# Minibinder substitutions at a tryptophan-bearing site on fumarate hydratase

A tryptophan in an N-terminal loop marked this site on fumarate hydratase from a Candidatus Bathyarchaeota archaeon. The starting binder was a helical protein of 76 residues. All structures and outcomes below came from computational prediction, and no affinity was measured.

Target sequence: MGACKHILWLTKEYRLKTPLKKDEIIRLNVGDVLYVSGEVFTSRDRTQSLILKSRDKLPISLQGLIEFHAGPIVRSKNSGWEVVSIGPTTSFRMENSEYDFIREMRVAGVIGKGGMGSKTRNACKEFKAFYGILPGGAAAFLSKKIERILGVYWLEELGVPEAMWHLKVQDLGPIIVAIDSLGNDIYDSLRERVSGNLSRLLQEV

Starting binder: MSAKEEIVKMMIEAIKKGDKESLYILIEVLPIDDEDKEALKELAKEGKYKEFFEKLEEAAGDKEGFIKNVLKKYLQ

Predicted complex (target, then binder):
């Protein structure tokens, strides 16, 4: 992991368009920075459960798209909706169903907040997907990356935060790859560093 | 807006919110030496954020004041 300290102060950066192909996904490594353009959809735990149960009525193909663990704040406009604010929700709430979701819907990736568990790592490895995080400060900047709302599904049944919002985005990010398609996990690096430092980090949470 | 600027903006927002987990992740992904990453984490733990950004500037080799300019832009 070389450092470009003098001229190029950069992380590795990828700019990709959905639907993502497997050869694009497998190049991503933990710690890479990703910007995504194209189609993204929101999903929280009630959304995800409904999608899995009602997959034969799914209004769009999710293959190669990005699942965004988020509930947006929106407002009405003449011909639809506008995103006022959008930021990630805690992804670990979806840990128990994420493996099945990735397997069944064939999303290219999942973005959210915080770490995920072994089921999600196994899904990323087995199905060649990634998990990315948008750090907690990202919400302030993300609404500008939403180009438009393509649709909303189950709004009446689930309400605004839990509805599935289908979004067109431009350079959504910076997304930090937290789990890559080999199943490596950025939180494993943090947990397994020098034991004294790791103990202090865990106590601060 | 560049990825560098957006990463520094996210650090500023994480500091404002007291979100140390996000700040440590942002430090961890920097292309700098592990010793510098640990120094930044200790400064953040101690709340010494002026020294944090000075150390970040040094560790990243920012000789053109990029980090200072982002701070001026987003701390007002």
């Amino acid at each position: 992991m070389g450092a470009c300290k003098h001229i190029l102060w950069l992380t590795k950066e990828y700019r990709l368009k959905t639907p993502l192909k497997k050869d694009e996904i497998i190049r991503l490594n933990v710690g890479d920075v990703l910007y995504v353009s194209g189609e993204v959809f929101t999903s929280r735990d009630r959304t995800q459960s409904l999608i899995l149960k009602s997959r034969d009525k799914l209004p769009i193909s999710l293959q190669g798209l990005i699942e965004f663990h988020a509930g947006p704040i929106v407002r009405s406009k003449n011909s639809g909706w506008e995103v006022v604010s959008i930021g990630p929700t805690t992804s670990f709430r979806m840990e128990n169903s994420e493996y099945d979701f990735i397997r069944e819907m064939r999303v290219a990736g999942v973005i959210g907040k915080g770490g995920m568990g072994s089921k999600t790592r196994n899904a990323c490895k087995e199905f060649k997907a990634f998990y990315g995080i948008l750090p907690g400060g990202a919400a302030a900047f993300l609404s500008k990356k939403i180009e438009r709302i393509l649709g909303v599904y189950w709004l009446e049944e689930l309400g605004v935060p839990e509805a599935m919002w289908h979004l067109k985005v431009q350079d959504l990010g910076p997304i930090i790859v937290a789990i890559d398609s080999l199943g490596n996990d950025i939180y494993d690096s943090l947990r397994e560093r020098v034991s004294g430092n790791l103990s202090r980090l865990l106590q601060e949470v | 807006m560049s990825a560098k600027e957006e990463i520094v903006k996210m650090m500023i927002e994480a500091i404002k919110k007291g979100d140390k987990e996000s700040l440590y992740i942002l430090i961890e992904v920097l292309p700098i030496d592990d010793e510098d990453k640990e120094a930044l984490k200790e400064l953040a733990k101690e709340g010494k954020y002026k020294e944090f950004f000075e150390k970040l500037e040094e560790a990243a080799g920012d000789k053109e004041g990029f980090i200072k300019n982002v701070l001026k832009k987003y701390l007002q």

Binder helix 1 initially lay against target Trp9, Tyr35, Phe141 and Pro174, while helix 2 covered target Pro135, Ile176, Tyr187 and Leu190. Each round made substitutions in the template, the best binder so far, and was compared with it.

## Round 1

K9R/K17R/E28L/D34E outperformed the starting design in silico and became the template. In helix 2, Leu28 gave up the glutamate's salt bridge to target Arg193 and packed against that residue and Leu190. The longer Glu34 in helix 3 formed its own bridge to Arg193 and touched target Lys5. Binder Arg9 stayed on target Phe141, and Arg17 settled against target Gly137. Adding nonpolar contact while relocating a charge pair may have helped, but no substitution was tested alone.

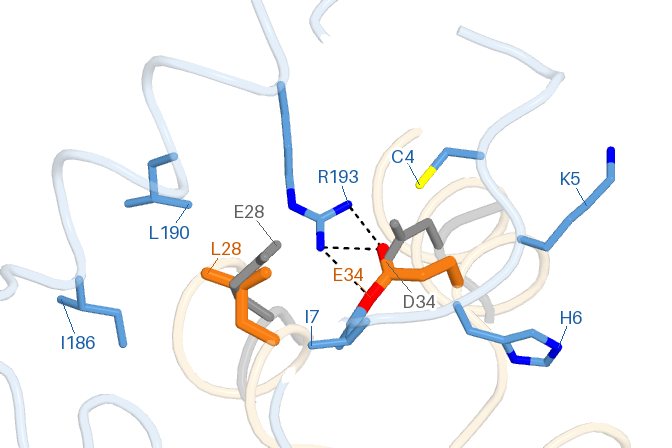
E28L and D34E near target Lys5, Leu190 and Arg193, with old side chains gray, new ones orange and target residues blue. In every panel, a dashed line is a polar contact in that particular model; some don't hold up in repeat predictions, and the text doesn't count them.

## Round 2

M10S/S22A/L26Q/D33L was predicted to weaken binding greatly, and no reliable pose emerged. Binder Met10, Ser22 and Leu26 had all met target Pro135, whereas Asp33 was peripheral. Alanine could not reproduce the serine's side-chain hydrogen bonding at the target Gly136 backbone, and glutamine made a nonpolar contact polar; either may have contributed.

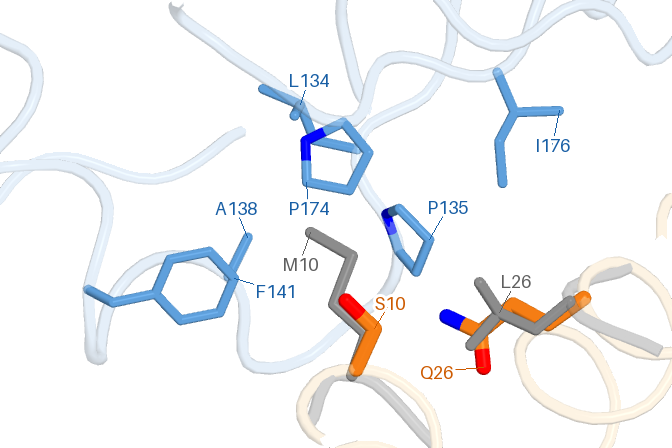
M10S and L26Q, overlaid on the template pose, near target Pro135, Phe141 and Pro174.

## Round 3

E13P/R17P/E34I/K37H underperformed severely in silico, leaving the placement uncertain. Both prolines entered helix 1 where it met target Gly137 and probably disrupted its backbone hydrogen bonding. Binder Ile34 also removed the charge paired with target Arg193; Lys37 had made no stable contact.

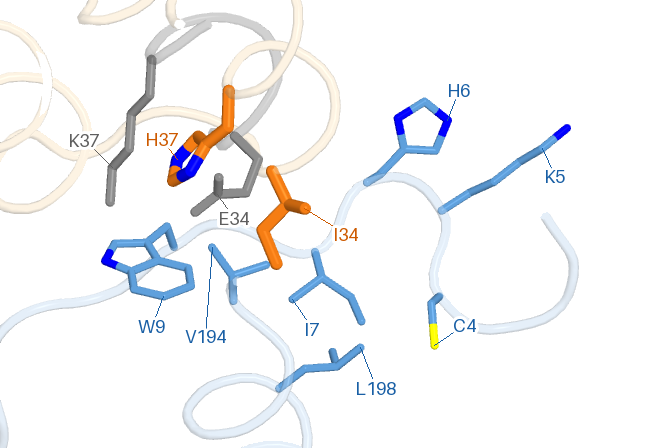
E34I and K37H with target Lys5, His6, Val194 and Leu198.

## Round 4

I7L/L28D was predicted to impair binding severely. No credible complex was modelled. Binder Ile7 had rested on target Pro174, and leucine changed its branching. Because the starting design tolerated glutamate at binder position 28, any cost of aspartate more plausibly reflected its short reach toward target Leu190 and Arg193 than charge alone.

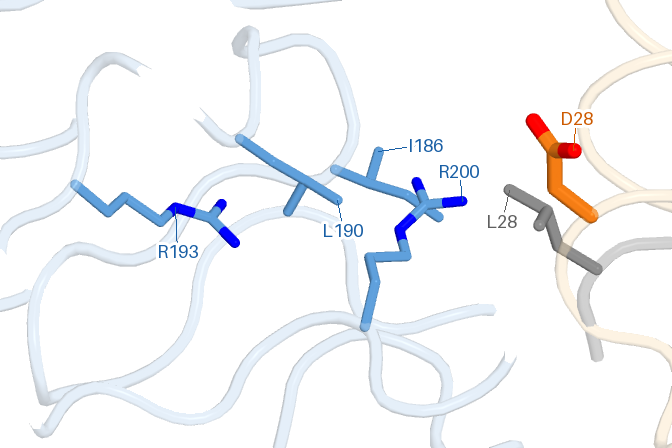
L28D with target Ile186, Leu190 and Arg193.

## Round 5

R17Y/I25K fell far below the template in silico, with no dependable pose. Binder Ile25 had occupied a hydrophobic patch formed by target Ile133, Ile176, Tyr187 and Leu190, where burying a lysine would probably be costly. The accompanying change at the target Gly137 contact could not be excluded.

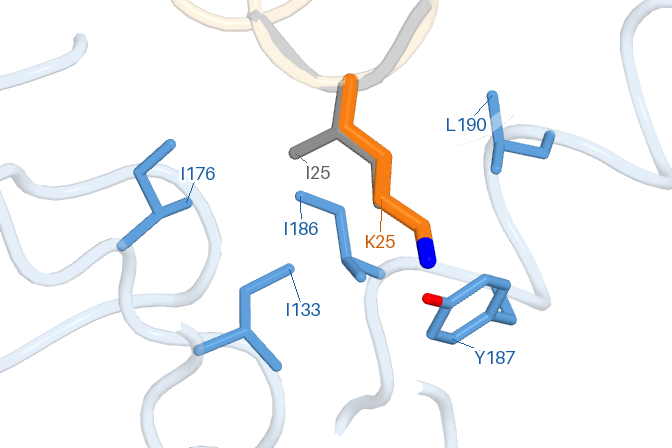
I25K, overlaid on the template pose, among target Ile133, Ile176, Tyr187 and Leu190.

## Round 6

For I7H/E34D, predicted binding was much weaker and the pose unresolved. Aspartate at binder position 34 merely restored the starting residue, which had barely reached target Arg193. Suspicion therefore fell more on the polar histidine replacing binder Ile7 against target Pro174.

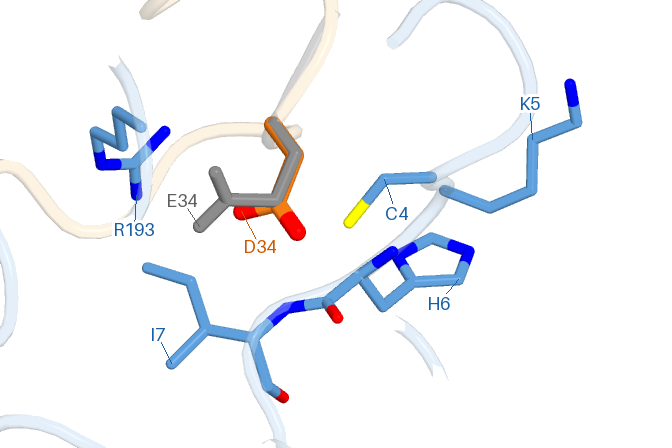
E34D, overlaid on the template pose, near target Lys5 and Arg193.

## Round 7

R17Y/E21F/I25W/E34D underperformed by a wide margin in silico and did not dock convincingly. Binder Phe21 could not keep the glutamate's hydrogen bond to target Tyr187. Tryptophan preserved hydrophobicity at binder position 25 but may have been too bulky for the patch around target Ile176.

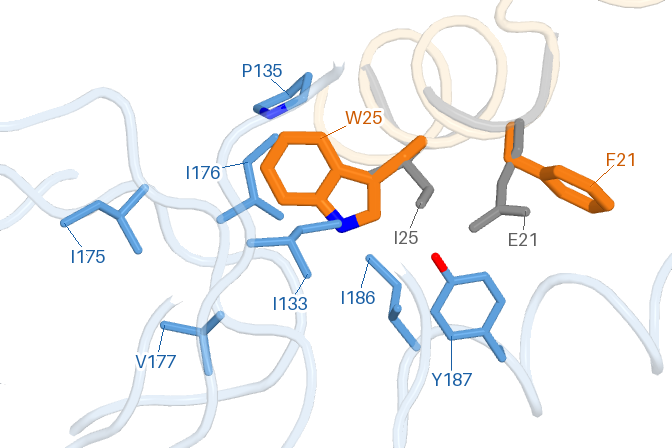
I25W and E21F, overlaid on the template pose, near target Ile133, Ile176 and Tyr187.

## Round 8

I7W/E34Y was predicted to weaken binding sharply, with no trustworthy arrangement of the chains. A large ring at binder position 7 may have crowded target Pro174, while binder Tyr34 lacked the charge to bridge to target Arg193.

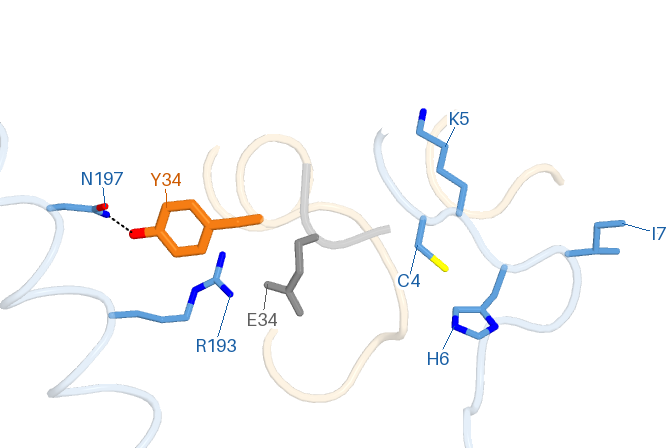
E34Y with target Lys5, Arg193 and Asn197.

## Round 9

A3D/E21D markedly underperformed in silico, and its pose was indeterminate. Binder Ala3 had sat against target Tyr35, a contact likely to suit a small nonpolar group better than a carboxylate. Binder Asp21 kept its charge but may have fallen short of target Tyr187.

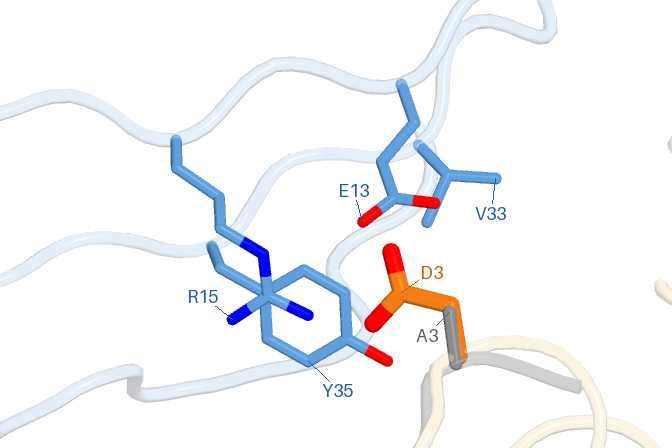
A3D, overlaid on the template pose, near target Glu13, Val33 and Tyr35.

## Round 10

A large impairment of binding was predicted for E13R/V29M, which had no reliable placement. Binder Val29 had fitted against target Gly31 and Ile176, perhaps leaving little room for methionine. The charge reversal at binder position 13, beside target Gly137, was an alternative explanation.

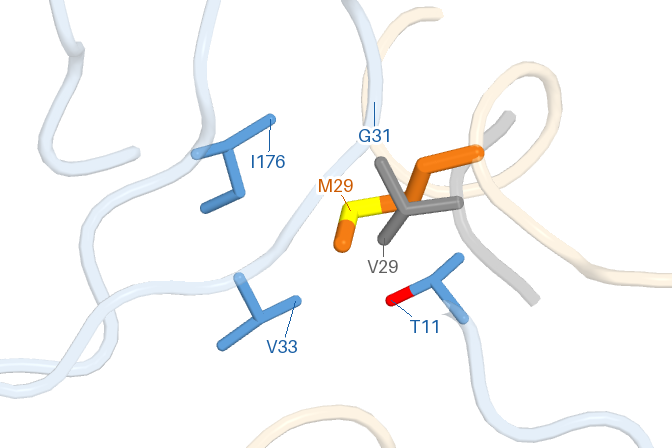
V29M with target Gly31, Val33 and Ile176.

## Round 11

R17F/E21W/E34Y/E38H performed far worse in silico and yielded no convincing complex. Aromatic rings replaced the binder's contact with target Gly137, its hydrogen bond to Tyr187 and its salt bridge to Arg193, so several losses may have combined. Binder Glu38 had lacked a steady partner in this template.

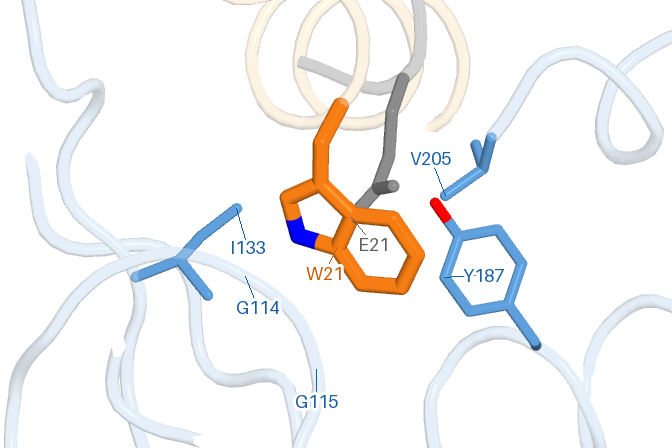
E21W with target Gly114, Ile133 and Tyr187.

## Round 12

M1S/S22D was predicted to strengthen binding and was carried forward. Binder position 1 made no persistent contact before or after. Like serine, binder Asp22 packed on target Pro135 and hydrogen-bonded to the Gly136 backbone, where a carboxylate could be a good acceptor.

The pose shifted, bringing binder Tyr74 onto target Phe141. Binder Ile7 left target Pro174, Met10 left Phe141, and Glu21 lost its hydrogen bond to Tyr187. These exchanges did not clearly explain the gain.

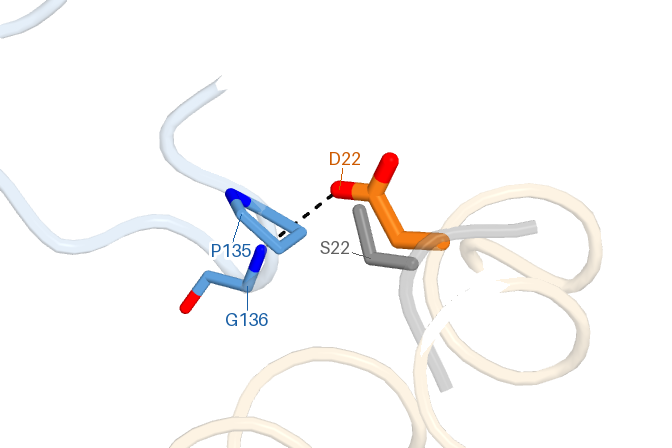
S22D beside target Pro135 and Gly136.

## Round 13

M10Q/D22T greatly underperformed the new template in silico, without a well-defined pose. Binder Met10 had packed on target Pro135 and Pro174, and glutamine made that position polar. The branched Thr22 may have fitted the target Gly136 backbone less well than serine or aspartate, but the effects were not separated.

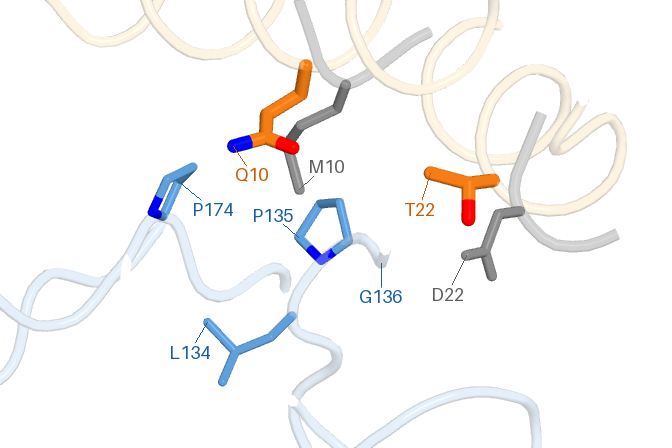
M10Q and D22T with target Pro135, Gly136 and Pro174.

## Round 14

I25E/V29Y was predicted to impair binding substantially. In a shifted pose, binder Glu25 abandoned the isoleucine's packing on target Ile186, Tyr187 and Leu190, only grazing Lys113, Leu134 and Gly136. Binder Tyr29 moved from target Gly31 and Ile176 to Ile133 and Pro135, hydrogen-bonding to the Gly114 backbone. Binder Glu6 lost its salt bridge to target Lys145. The new contacts evidently did not compensate.

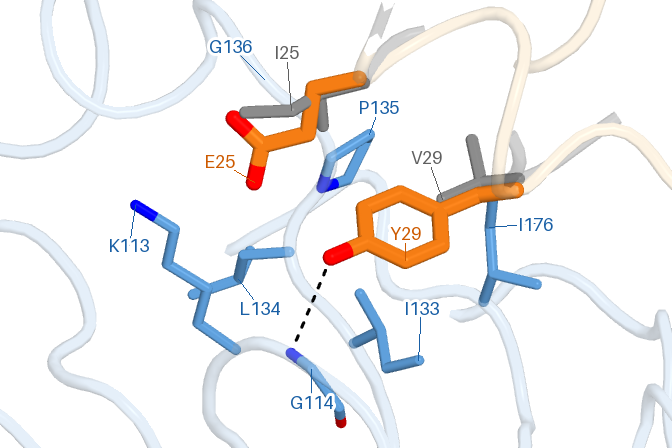
V29Y and I25E, with the template overlaid on the new pose, near target Gly114, Ile133 and Pro135.

## Round 15

With A3L/L28A/P31G/A60K, predicted binding weakened drastically and no pose was credible. Binder Leu3 added bulk against target Tyr35, while Ala28 removed most of a side chain covering target Ile186, Leu190 and Arg193. Binder Gly31 may have loosened the loop touching target Leu10; position 60 had been marginal.

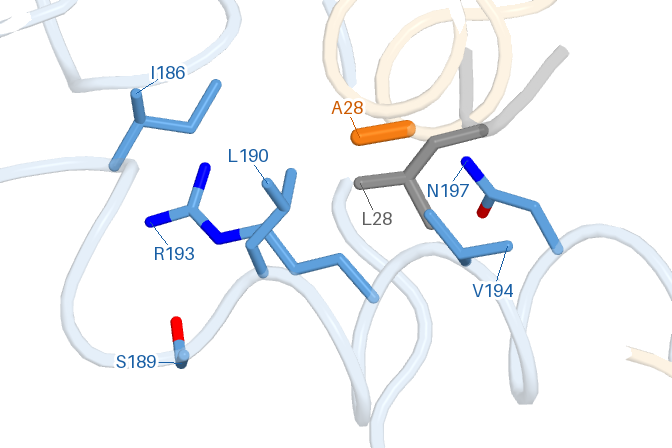
L28A with target Ile186, Leu190 and Arg193.

## Round 16

E6M/K41I underperformed in silico. Binder Met6 packed on target Phe141 and Pro174 but forfeited the glutamate's hydrogen bond to Tyr35 and salt bridge to Lys145. Binder Ile41 replaced a like-charge approach to target Arg193 with packing. The lost polar bonds, together with binder Tyr74 leaving Phe141, probably outweighed the added contacts.

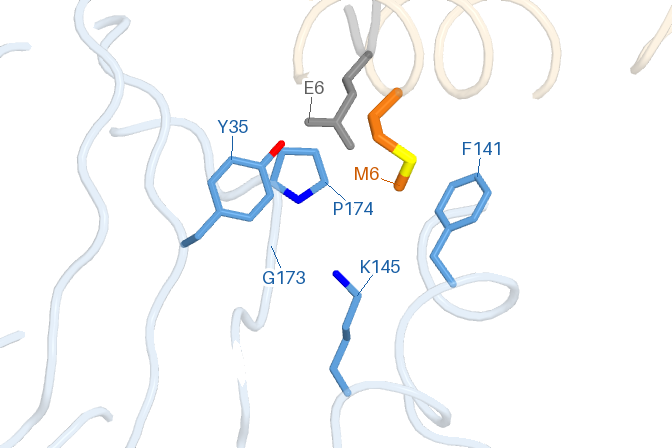
E6M with target Tyr35, Phe141, Lys145 and Pro174.

## Round 17

K4R/E13I was predicted to weaken binding. Binder Arg4 remained on target Trp9, and Ile13 exchanged target Gly136 for Gly137 and Phe141. As the pose moved, binder Met10 regained Phe141, but Tyr74 lost it and Leu28 left target Arg193. The contacts offered no clear cause.

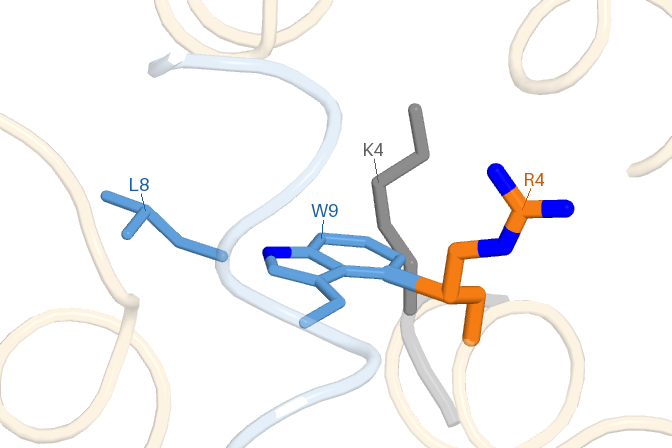
K4R beside target Leu8 and Trp9.

## Round 18

M10D/K20L was predicted to improve binding and became the template. Binder Asp10 only brushed target Pro135, Gly136 and Pro174, and position 20 made no stable contact in either form. Elsewhere, binder Ile7 regained target Pro174, Glu13 reached Phe141, and Arg17 hydrogen-bonded to the Gly136 backbone, although Leu28 left Ile186 and Arg193.

The shorter residue may have let its neighbors settle. Methionine was thus dispensable at binder position 10, so its loss alone need not explain rounds 2 and 13.

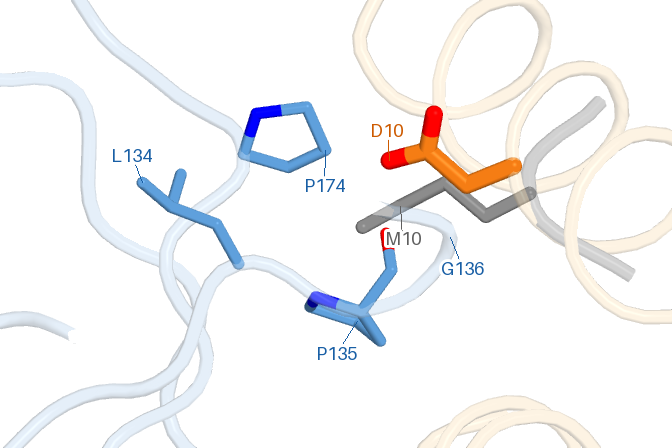
M10D with target Pro135, Gly136 and Pro174.

## Final design and preferences of the site

The best design, from round 18, carried M1S/K9R/M10D/K17R/K20L/S22D/E28L/D34E. It far outperformed the start in silico, with a confidently predicted interface.

Final binder: SSAKEEIVRDMIEAIKRGDLEDLYILILVLPIDEEDKEALKELAKEGKYKEFFEKLEEAAGDKEGFIKNVLKKYLQ

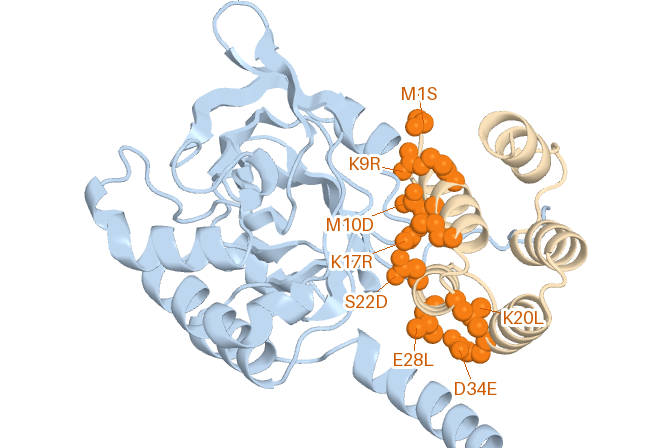
The final complex, with the target pale blue, the binder pale orange and side chains differing from the start as orange spheres.

The predictions favored compact nonpolar binder residues: Ile25 on target Ile133, Ile176, Ile186, Tyr187 and Leu190; Val29 on Gly31 and Ile176; Leu26 on Pro135; Ile7 on Pro174; and Ala3 on Tyr35. Binder Lys4 and Pro31 covered target Trp9, while Arg9, Glu13 and Tyr74 met Phe141.

Favored polar partners were binder Glu6 for target Tyr35 and Lys145, and binder Asp22 and Arg17 for the Gly136 backbone. An acid faced target Arg193, ultimately binder Glu38; neither Leu28 nor Glu34 remained among the main contacts.

Although substitutions were only tested in groups, the predictions argued against charge or a large ring at binder position 25, extra bulk at 3 and 29, replacing Ile7, removing the Glu6 carboxylate, and prolines within helix 1.